# Tuning a helical minibinder against a VapC toxin

The binder covers a largely helical, highly charged surface of its target, a bacterial VapC family toxin from a type II toxin-antitoxin system. Arginines lie alongside a tryptophan and a tyrosine, and nearby loops carry aspartates. The 90-residue minibinder meets this surface with its first two helices.

Target sequence: MRLAADTNVLIRAAVGDDPEQARLAATVLREAELIAVPLPVLCEFVWVLRRAYRMSTDDVALALDRLLSAPIVTYDEQAAEHGLAVLRRGGDFADGVIAYSGRQLGATEFVTFDHQAARLATESGLRARLLDSPSG

Starting binder sequence: NAVRELIASLTDRYAAILKRYENELLAQGVSSREIERAFAPISSKMMQVLNAAVASDLSDAEKMRRMREAFEEATRELEDARLELLRRHQ

Predicted complex (target, then binder):
């Protein structure tokens, strides 16, 4: 079977806070020929672990590494790399994904109200524009 | 087990509320740093109470009652923090 996993399936497998759902998720992930993890799901997985479960950046990066290392898991490697670069510097994983993915859609820069998001995107090699500038 | 199913369910529901409020506040121009500063202590306290209830020697019914109370308190605190942040940006 070739599946797209939703966020809660991945959360149950990673956290195990519902042992029965965790076993079901692990079984599906073990038996599938391919598991697609679309960028919205990947961003939500990180966000839920960071914000709702209060996991540290290191623990979230480890959970991601375990998920994305599975041979049957397919995902946008470049987008995830940019998200991880931002996350490891204390930022929002989704901002790195958005900035990269926007460029692939033809954008020349990432615009944000958030000083940290703009700084971190720039530090990861992407162009960013901060909208809260006094000249704006 | 019902206690573990409840912690997963409450955490999912809390995450949905948190995301909805964060999206609303960002749309109104509130910075992600300000949102995190307001919301992080609330989320941490709730998770701490949920985890402590699960680990306790209380009956399942009492564990679940304490977990629901923690969820209700956290959602009230998120709403209050949300309203305060909106007020400051109007």
């Amino acid at each position: 079977m070739r599946l797209a996993a939703d966020t809660n399936v991945l959360i149950r497998a990673a956290v195990g806070d519902d042992p029965e759902q965790a076993r079901l998720a692990a079984t599906v992930l073990r038996e599938a020929e391919l598991i697609a993890v679309p960028l919205p799901v990947l961003c939500e997985f990180v966000w839920v672990l960071r914000r709702a479960y209060r996991m540290s950046t290191d623990d979230v990066a480890l959970a991601l590494d375990r998920l994305l290392s599975a041979p049957i898991v397919t995902y946008d490697e470049q987008a995830a790399e940019h998200g991880l670069a931002v996350l490891r510097r204390g930022g929002d994983f989704a901002d790195g994904v958005i900035a990269y993915s926007g460029r692939q859609l033809g954008a020349t820069e990432f615009v944000t109200f958030d000083h940290q998001a703009a700084r971190l995107a720039t530090e990861s090699g992407l162009r960013a524009r901060l909208l809260d500038s006094p000249s704006g | 087990n019902a206690v573990r199913e409840l912690i997963a369910s409450l955490t999912d529901r809390y995450a949905a509320i948190l995301k909805r409020y964060e999206n609303e506040l960002l749309a109104q121009g509130v910075s992600s740093r300000e949102i995190e500063r307001a919301f992080a202590p609330i989320s941490s306290k709730m998770m701490q109470v949920l985890n402590a209830a699960v680990a306790s020697d209380l009956s399942d019914a009492e564990k679940m009652r304490r977990m629901r109370e923690a969820f209700e308190e956290a959602t009230r605190e998120l709403e209050d923090a949300r309203l305060e942040l909106l007020r400051r940006h109007q």

All structures and binding effects described here are computed, not measured. Each design is built on and compared with the incumbent, the best design so far. Changes always refer to binder residues.

## Design 1: I7L and A15V

Together, I7L and A15V leave computed binding about the same, so neither is kept. Both sit on helix 1 and turn glancing contacts into packing, L7 against target D17 and V15 against target V48. Binder K19 also gains a salt bridge to target E44, yet the closer fit brings no clear benefit.

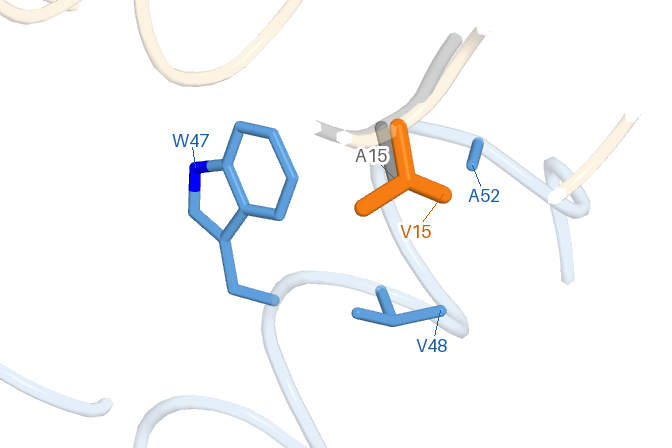
A15V beside target W47, V48 and A52, with the old side chain gray, the new one orange and target residues blue. Throughout, dashed lines are the polar contacts of just the one model drawn; the discussion ignores those that don't recur across predictions.

## Design 2: A40D

A40D is predicted to be helpful, and this design becomes the incumbent. The alanine, on helix 2, only grazes target R54, whereas aspartate packs against it and forms salt bridges with target R51 and R54. Binder E36 gives up its own bridges to those arginines, which suggests that position 40 is the better place from which to offer them a negative charge.

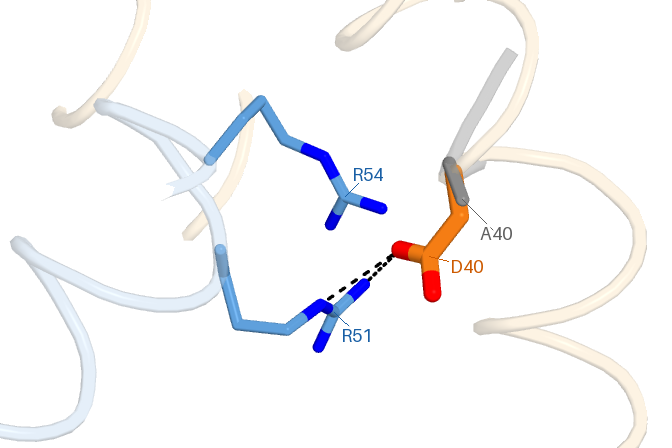
A40D with target R51 and R54.

## Design 3: R4G and E5A

With R4G and E5A, computed binding goes up, and both are carried forward. Near the start of helix 1, R4 loses its hydrogen bond to the backbone of target G16, and the small replacements merely brush target D17 and D18. Binder A8 also stops packing against target D17. Lost contacts do not explain a gain. Removing a glutamate beside an acidic loop may ease repulsion, but neither change is tested alone.

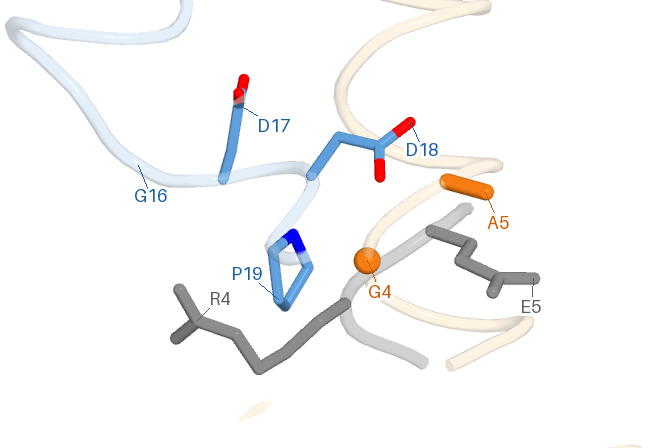
R4G and E5A beside target G16, D17, D18 and P19.

## Design 4: S44D

S44D is predicted to be harmless but offers no gain, and the incumbent stays. On helix 2, the serine's hydrogen bond to target R54 becomes a salt bridge. That arginine already pairs with binder D40, so another acid may add little.

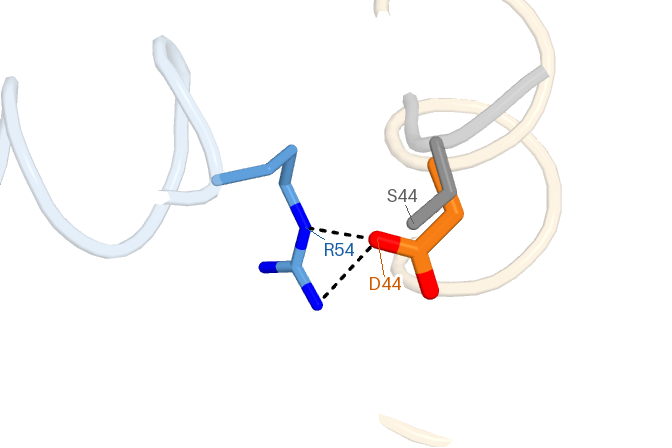
S44D next to target R54.

## Design 5: A15L and E36K

A15L with E36K brings a large predicted loss. In the incumbent, A15 lies lightly against target W47 and A52, and E36 against target R51. The variant cannot be placed reliably on the target, so its contacts are unknown. Leucine might crowd the tryptophan, or lysine might repel the arginine.

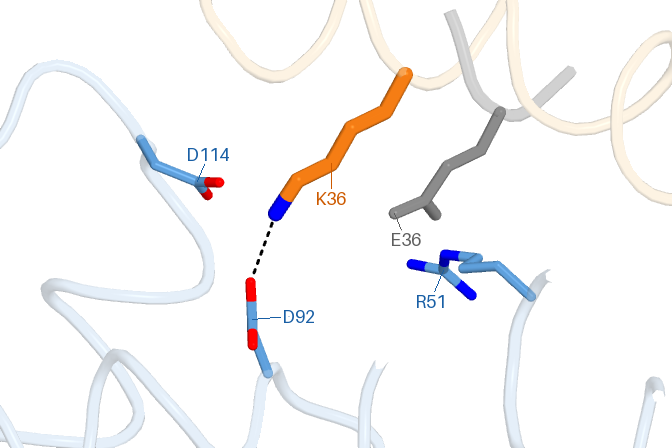
E36K with target R51, D92 and D114.

## Design 6: A8R and D12Y

The predicted effect of A8R and D12Y is strongly negative. Binder D12 loses its salt bridge to target R12, and the tyrosine rests against target N8 instead. One turn away on helix 1, the new arginine packs against target R12 and Q21. The target arginine thus trades an acidic partner for a positive neighbour, a plausible source of the loss.

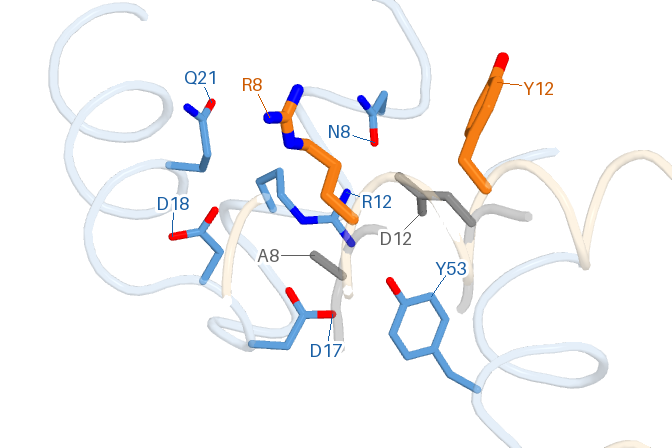
A8R and D12Y among target N8, R12, D17, D18, Q21 and Y53.

## Design 7: F39Y and D40W

F39Y and D40W are expected to hurt badly. No trustworthy arrangement of the complex emerges. Binder F39 has only marginal contact with target R51, while D40 bridges to target R51 and R54. Replacing that acid with a bulky, uncharged ring is the likelier cause, although the effects cannot be separated.

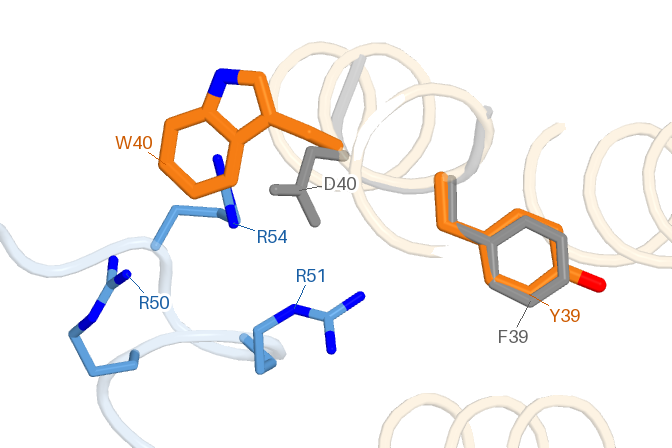
F39Y and D40W laid onto the incumbent's pose, with target R50, R51 and R54.

## Design 8: S43D

Computed binding goes down sharply with S43D. The helix 2 serine packs against target R54, so an acid looks reasonable, but the variant's position on the target is uncertain and no contacts explain the result. One possibility is repulsion from binder D40, a turn away.

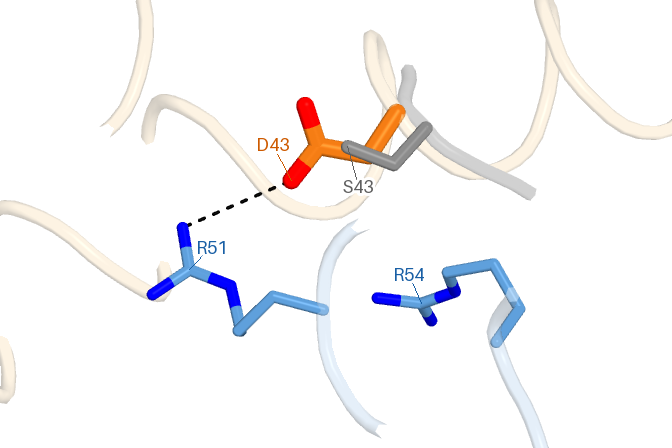
S43D near target R51 and R54.

## Design 9: E22I and E36R

E22I plus E36R is predicted to be very harmful. Isoleucine cannot keep the salt bridge from E22, on helix 1, to target R51, and E36R puts a positive charge near the same arginine. Poorer charge matching is a reasonable guess, though there is no dependable model of this complex to check it against.

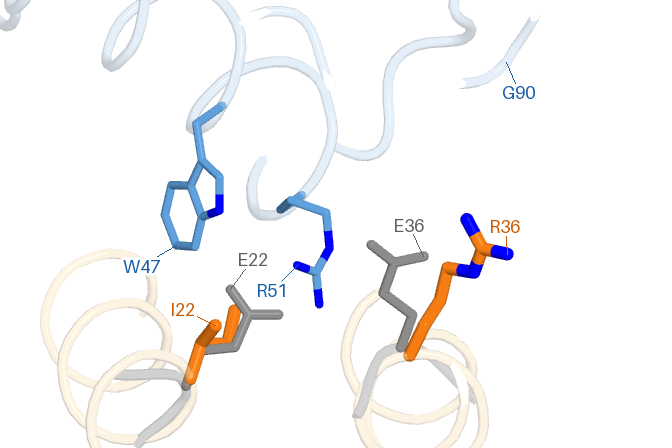
E22I and E36R overlaid on the incumbent's pose, with target W47, R51 and G90.

## Design 10: A8G

A8G gives a predicted loss. Alanine's packing against target R12 gives way to a backbone hydrogen bond, and binder M47 loses its packing on target R54. The methyl group may matter both for fit and for helix stability, since glycine makes a backbone more flexible.

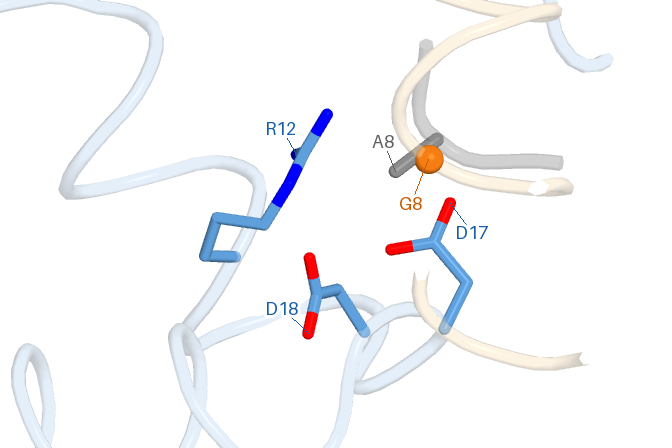
A8G beside target R12, D17 and D18.

## Design 11: L18M

L18M has a neutral predicted effect and is not adopted. Methionine preserves the helix 1 leucine's packing against target W47 and R51 and also reaches target A52. Either hydrophobic side chain seems to cover this patch adequately.

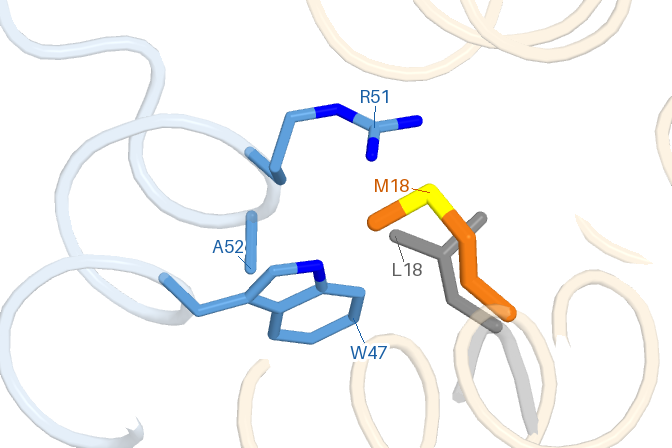
L18M with target W47, R51 and A52.

## Design 12: D12L and E22L

A large predicted loss follows D12L and E22L. The salt bridges to target R12 and R51 disappear, leaving L12 against target R12 and L22 against target W47. Contacts gained elsewhere, including a bridge from binder K19 to target E44, do not compensate. Hydrophobic packing appears to be a poor substitute for charge pairing at one or both sites.

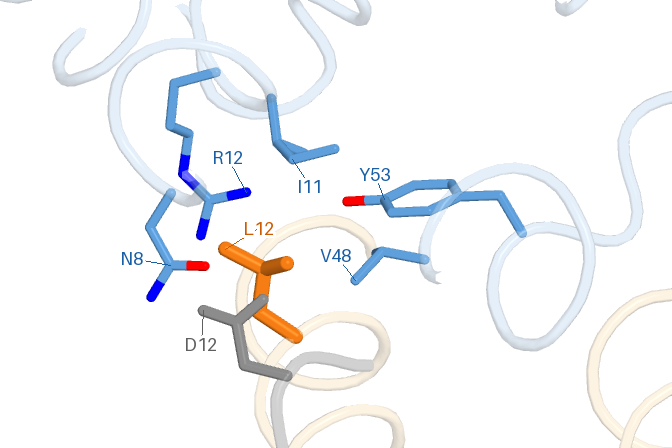
D12L among target N8, I11, R12, V48 and Y53.

## Design 13: I7H and S32K

I7H and S32K produce a predicted gain, and both enter the incumbent. Histidine keeps the isoleucine's packing against target D17, adds a hydrogen bond to it and meets the ring of target Y53. On helix 2, where serine scarcely reaches target D114, lysine forms salt bridges with target D92, D95 and D114. Each change suits its acidic surroundings, and either or both may be responsible.

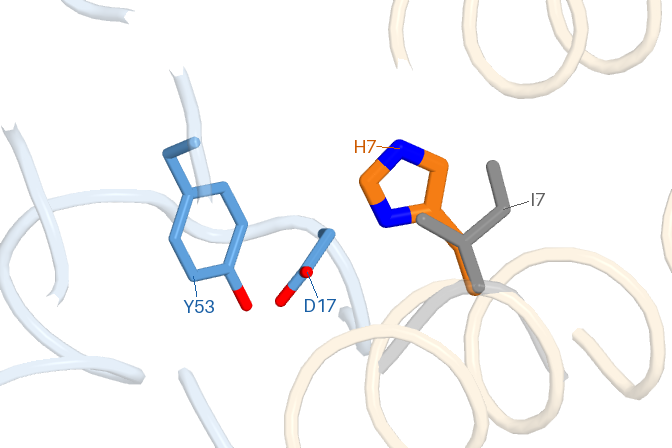
I7H next to target D17 and Y53.

## Design 14: A8L and E36D

With A8L and E36D, computed binding drops steeply. Leucine packs against target R12 as alanine does, and at position 36 packing on target R51 becomes a salt bridge. Binder K32, however, loses its bridge to target D114. These modest shifts do not readily explain so large an effect.

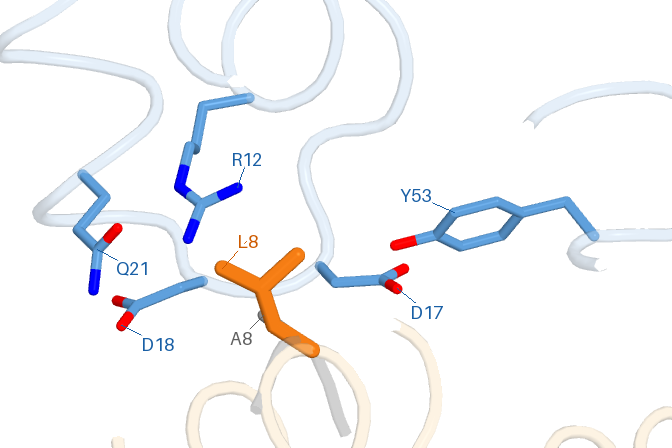
A8L with target R12, D17, D18, Q21 and Y53.

## Design 15: A15M and E22I

A15M combined with E22I is expected to hurt. Methionine packs more fully than alanine, against target W47, V48 and A52, but I22 forfeits the salt bridge to target R51 and hardly meets target W47. Binder A8, T11 and L18 each lose some packing too. The missing charge, the added bulk or both may outweigh the new contacts.

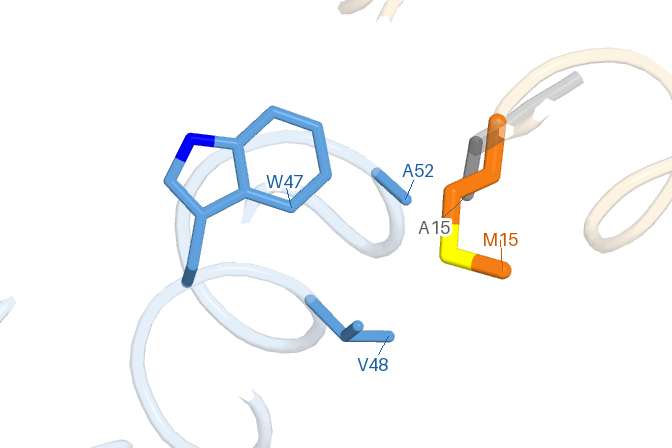
A15M beside target W47, V48 and A52.

## Design 16: A8I and D40N

A8I and D40N have a strongly negative predicted effect. Asparagine hydrogen-bonds to target R51 and still packs against target R54, but cannot form the aspartate's salt bridges. Isoleucine extends beyond target R12 to D17 and D18, while binder H7 loses its packing against target D17 and Y53. Both lost charge and crowding could contribute.

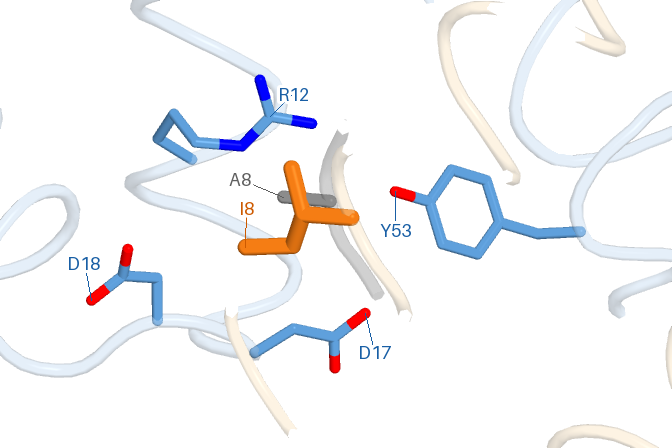
A8I among target R12, D17, D18 and Y53.

## Design 17: A8N and K32R

A8N with K32R is predicted to be very harmful. Asparagine stays against target R12 and adds hydrogen bonds to target D17 and Y53, while arginine retains the lysine's bridges to target D92, D95 and D114. The contacts do not account for the loss, though stripping water from a polar group at position 8 may be costly.

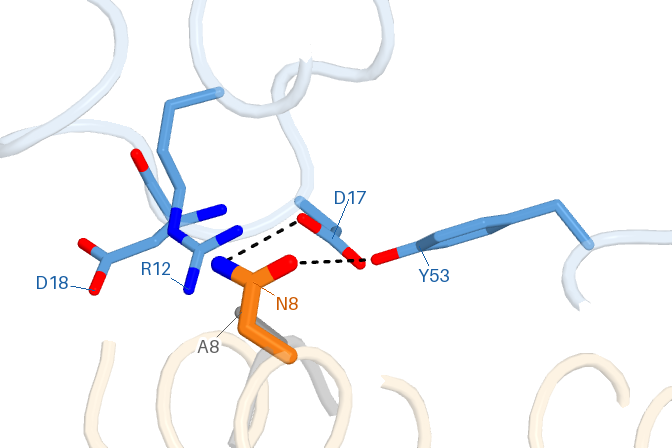
A8N with target R12, D17, D18 and Y53.

## Design 18: E22D and S44D

E22D and S44D leave computed binding essentially unchanged, and the incumbent stands. The shorter acid at position 22 still bridges to target R51, suggesting that charge matters more than length there. D44 again turns a hydrogen bond with target R54 into a salt bridge, and binder K19 pairs with target E44, without net benefit.

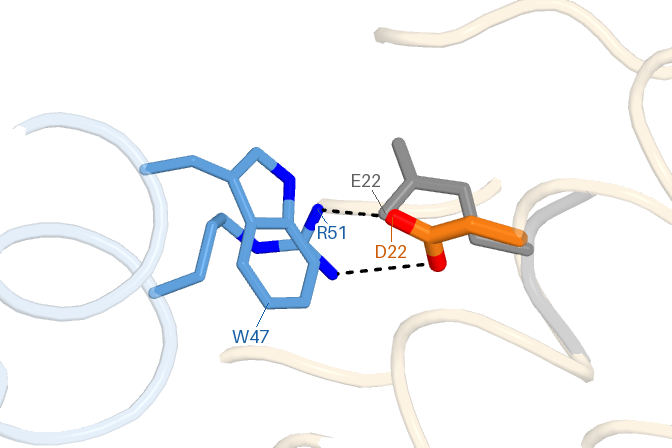
E22D near target W47 and R51.

## What this target wants from a binder

The best overall is design 13, which carries R4G, E5A, I7H, S32K and A40D and shows a large predicted gain over the start.

Final binder sequence: NAVGALHASLTDRYAAILKRYENELLAQGVSKREIERAFDPISSKMMQVLNAAVASDLSDAEKMRRMREAFEEATRELEDARLELLRRHQ

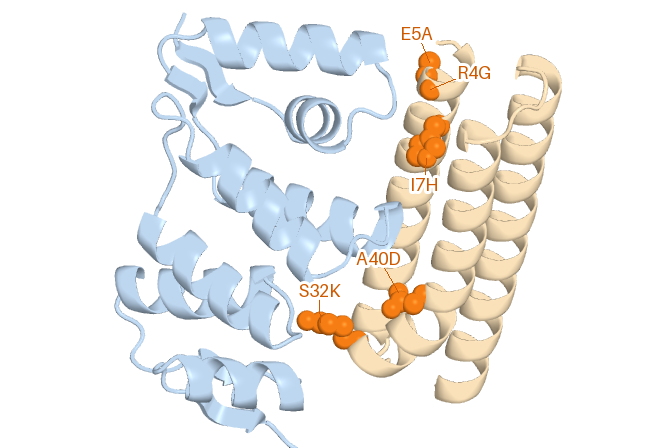
The final complex, with the target pale blue, the binder pale orange and side chains that differ from the start as orange spheres.

The predictions favor well-placed complementary charges. Acids at binder positions 12 and 22 face target R12 and R51 respectively, and an aspartate at 40, the only change predicted to help on its own, spans target R51 and R54. Lysine at 32, facing target D92, D95 and D114, is favored together with histidine at 7, against target D17 and Y53. Small, uncharged residues at 4 and 5 are likewise favored as a pair.

Packing completes the interface. Leucine or methionine suits position 18, against target W47 and R51, while binder K19 also covers the tryptophan and binder T11 and M47 meet target Y53. Position 8 favors alanine: glycine lowers computed binding, as does every design with a larger residue there, although each of those carries another change. Position 44 accepts serine or aspartate.

The predictions argue against an aspartate at 43 and, on the evidence of paired changes, against removing the acids at 12, 22 or 40, replacing E36, or going larger than valine at 15. An added contact alone is no assurance of better computed binding.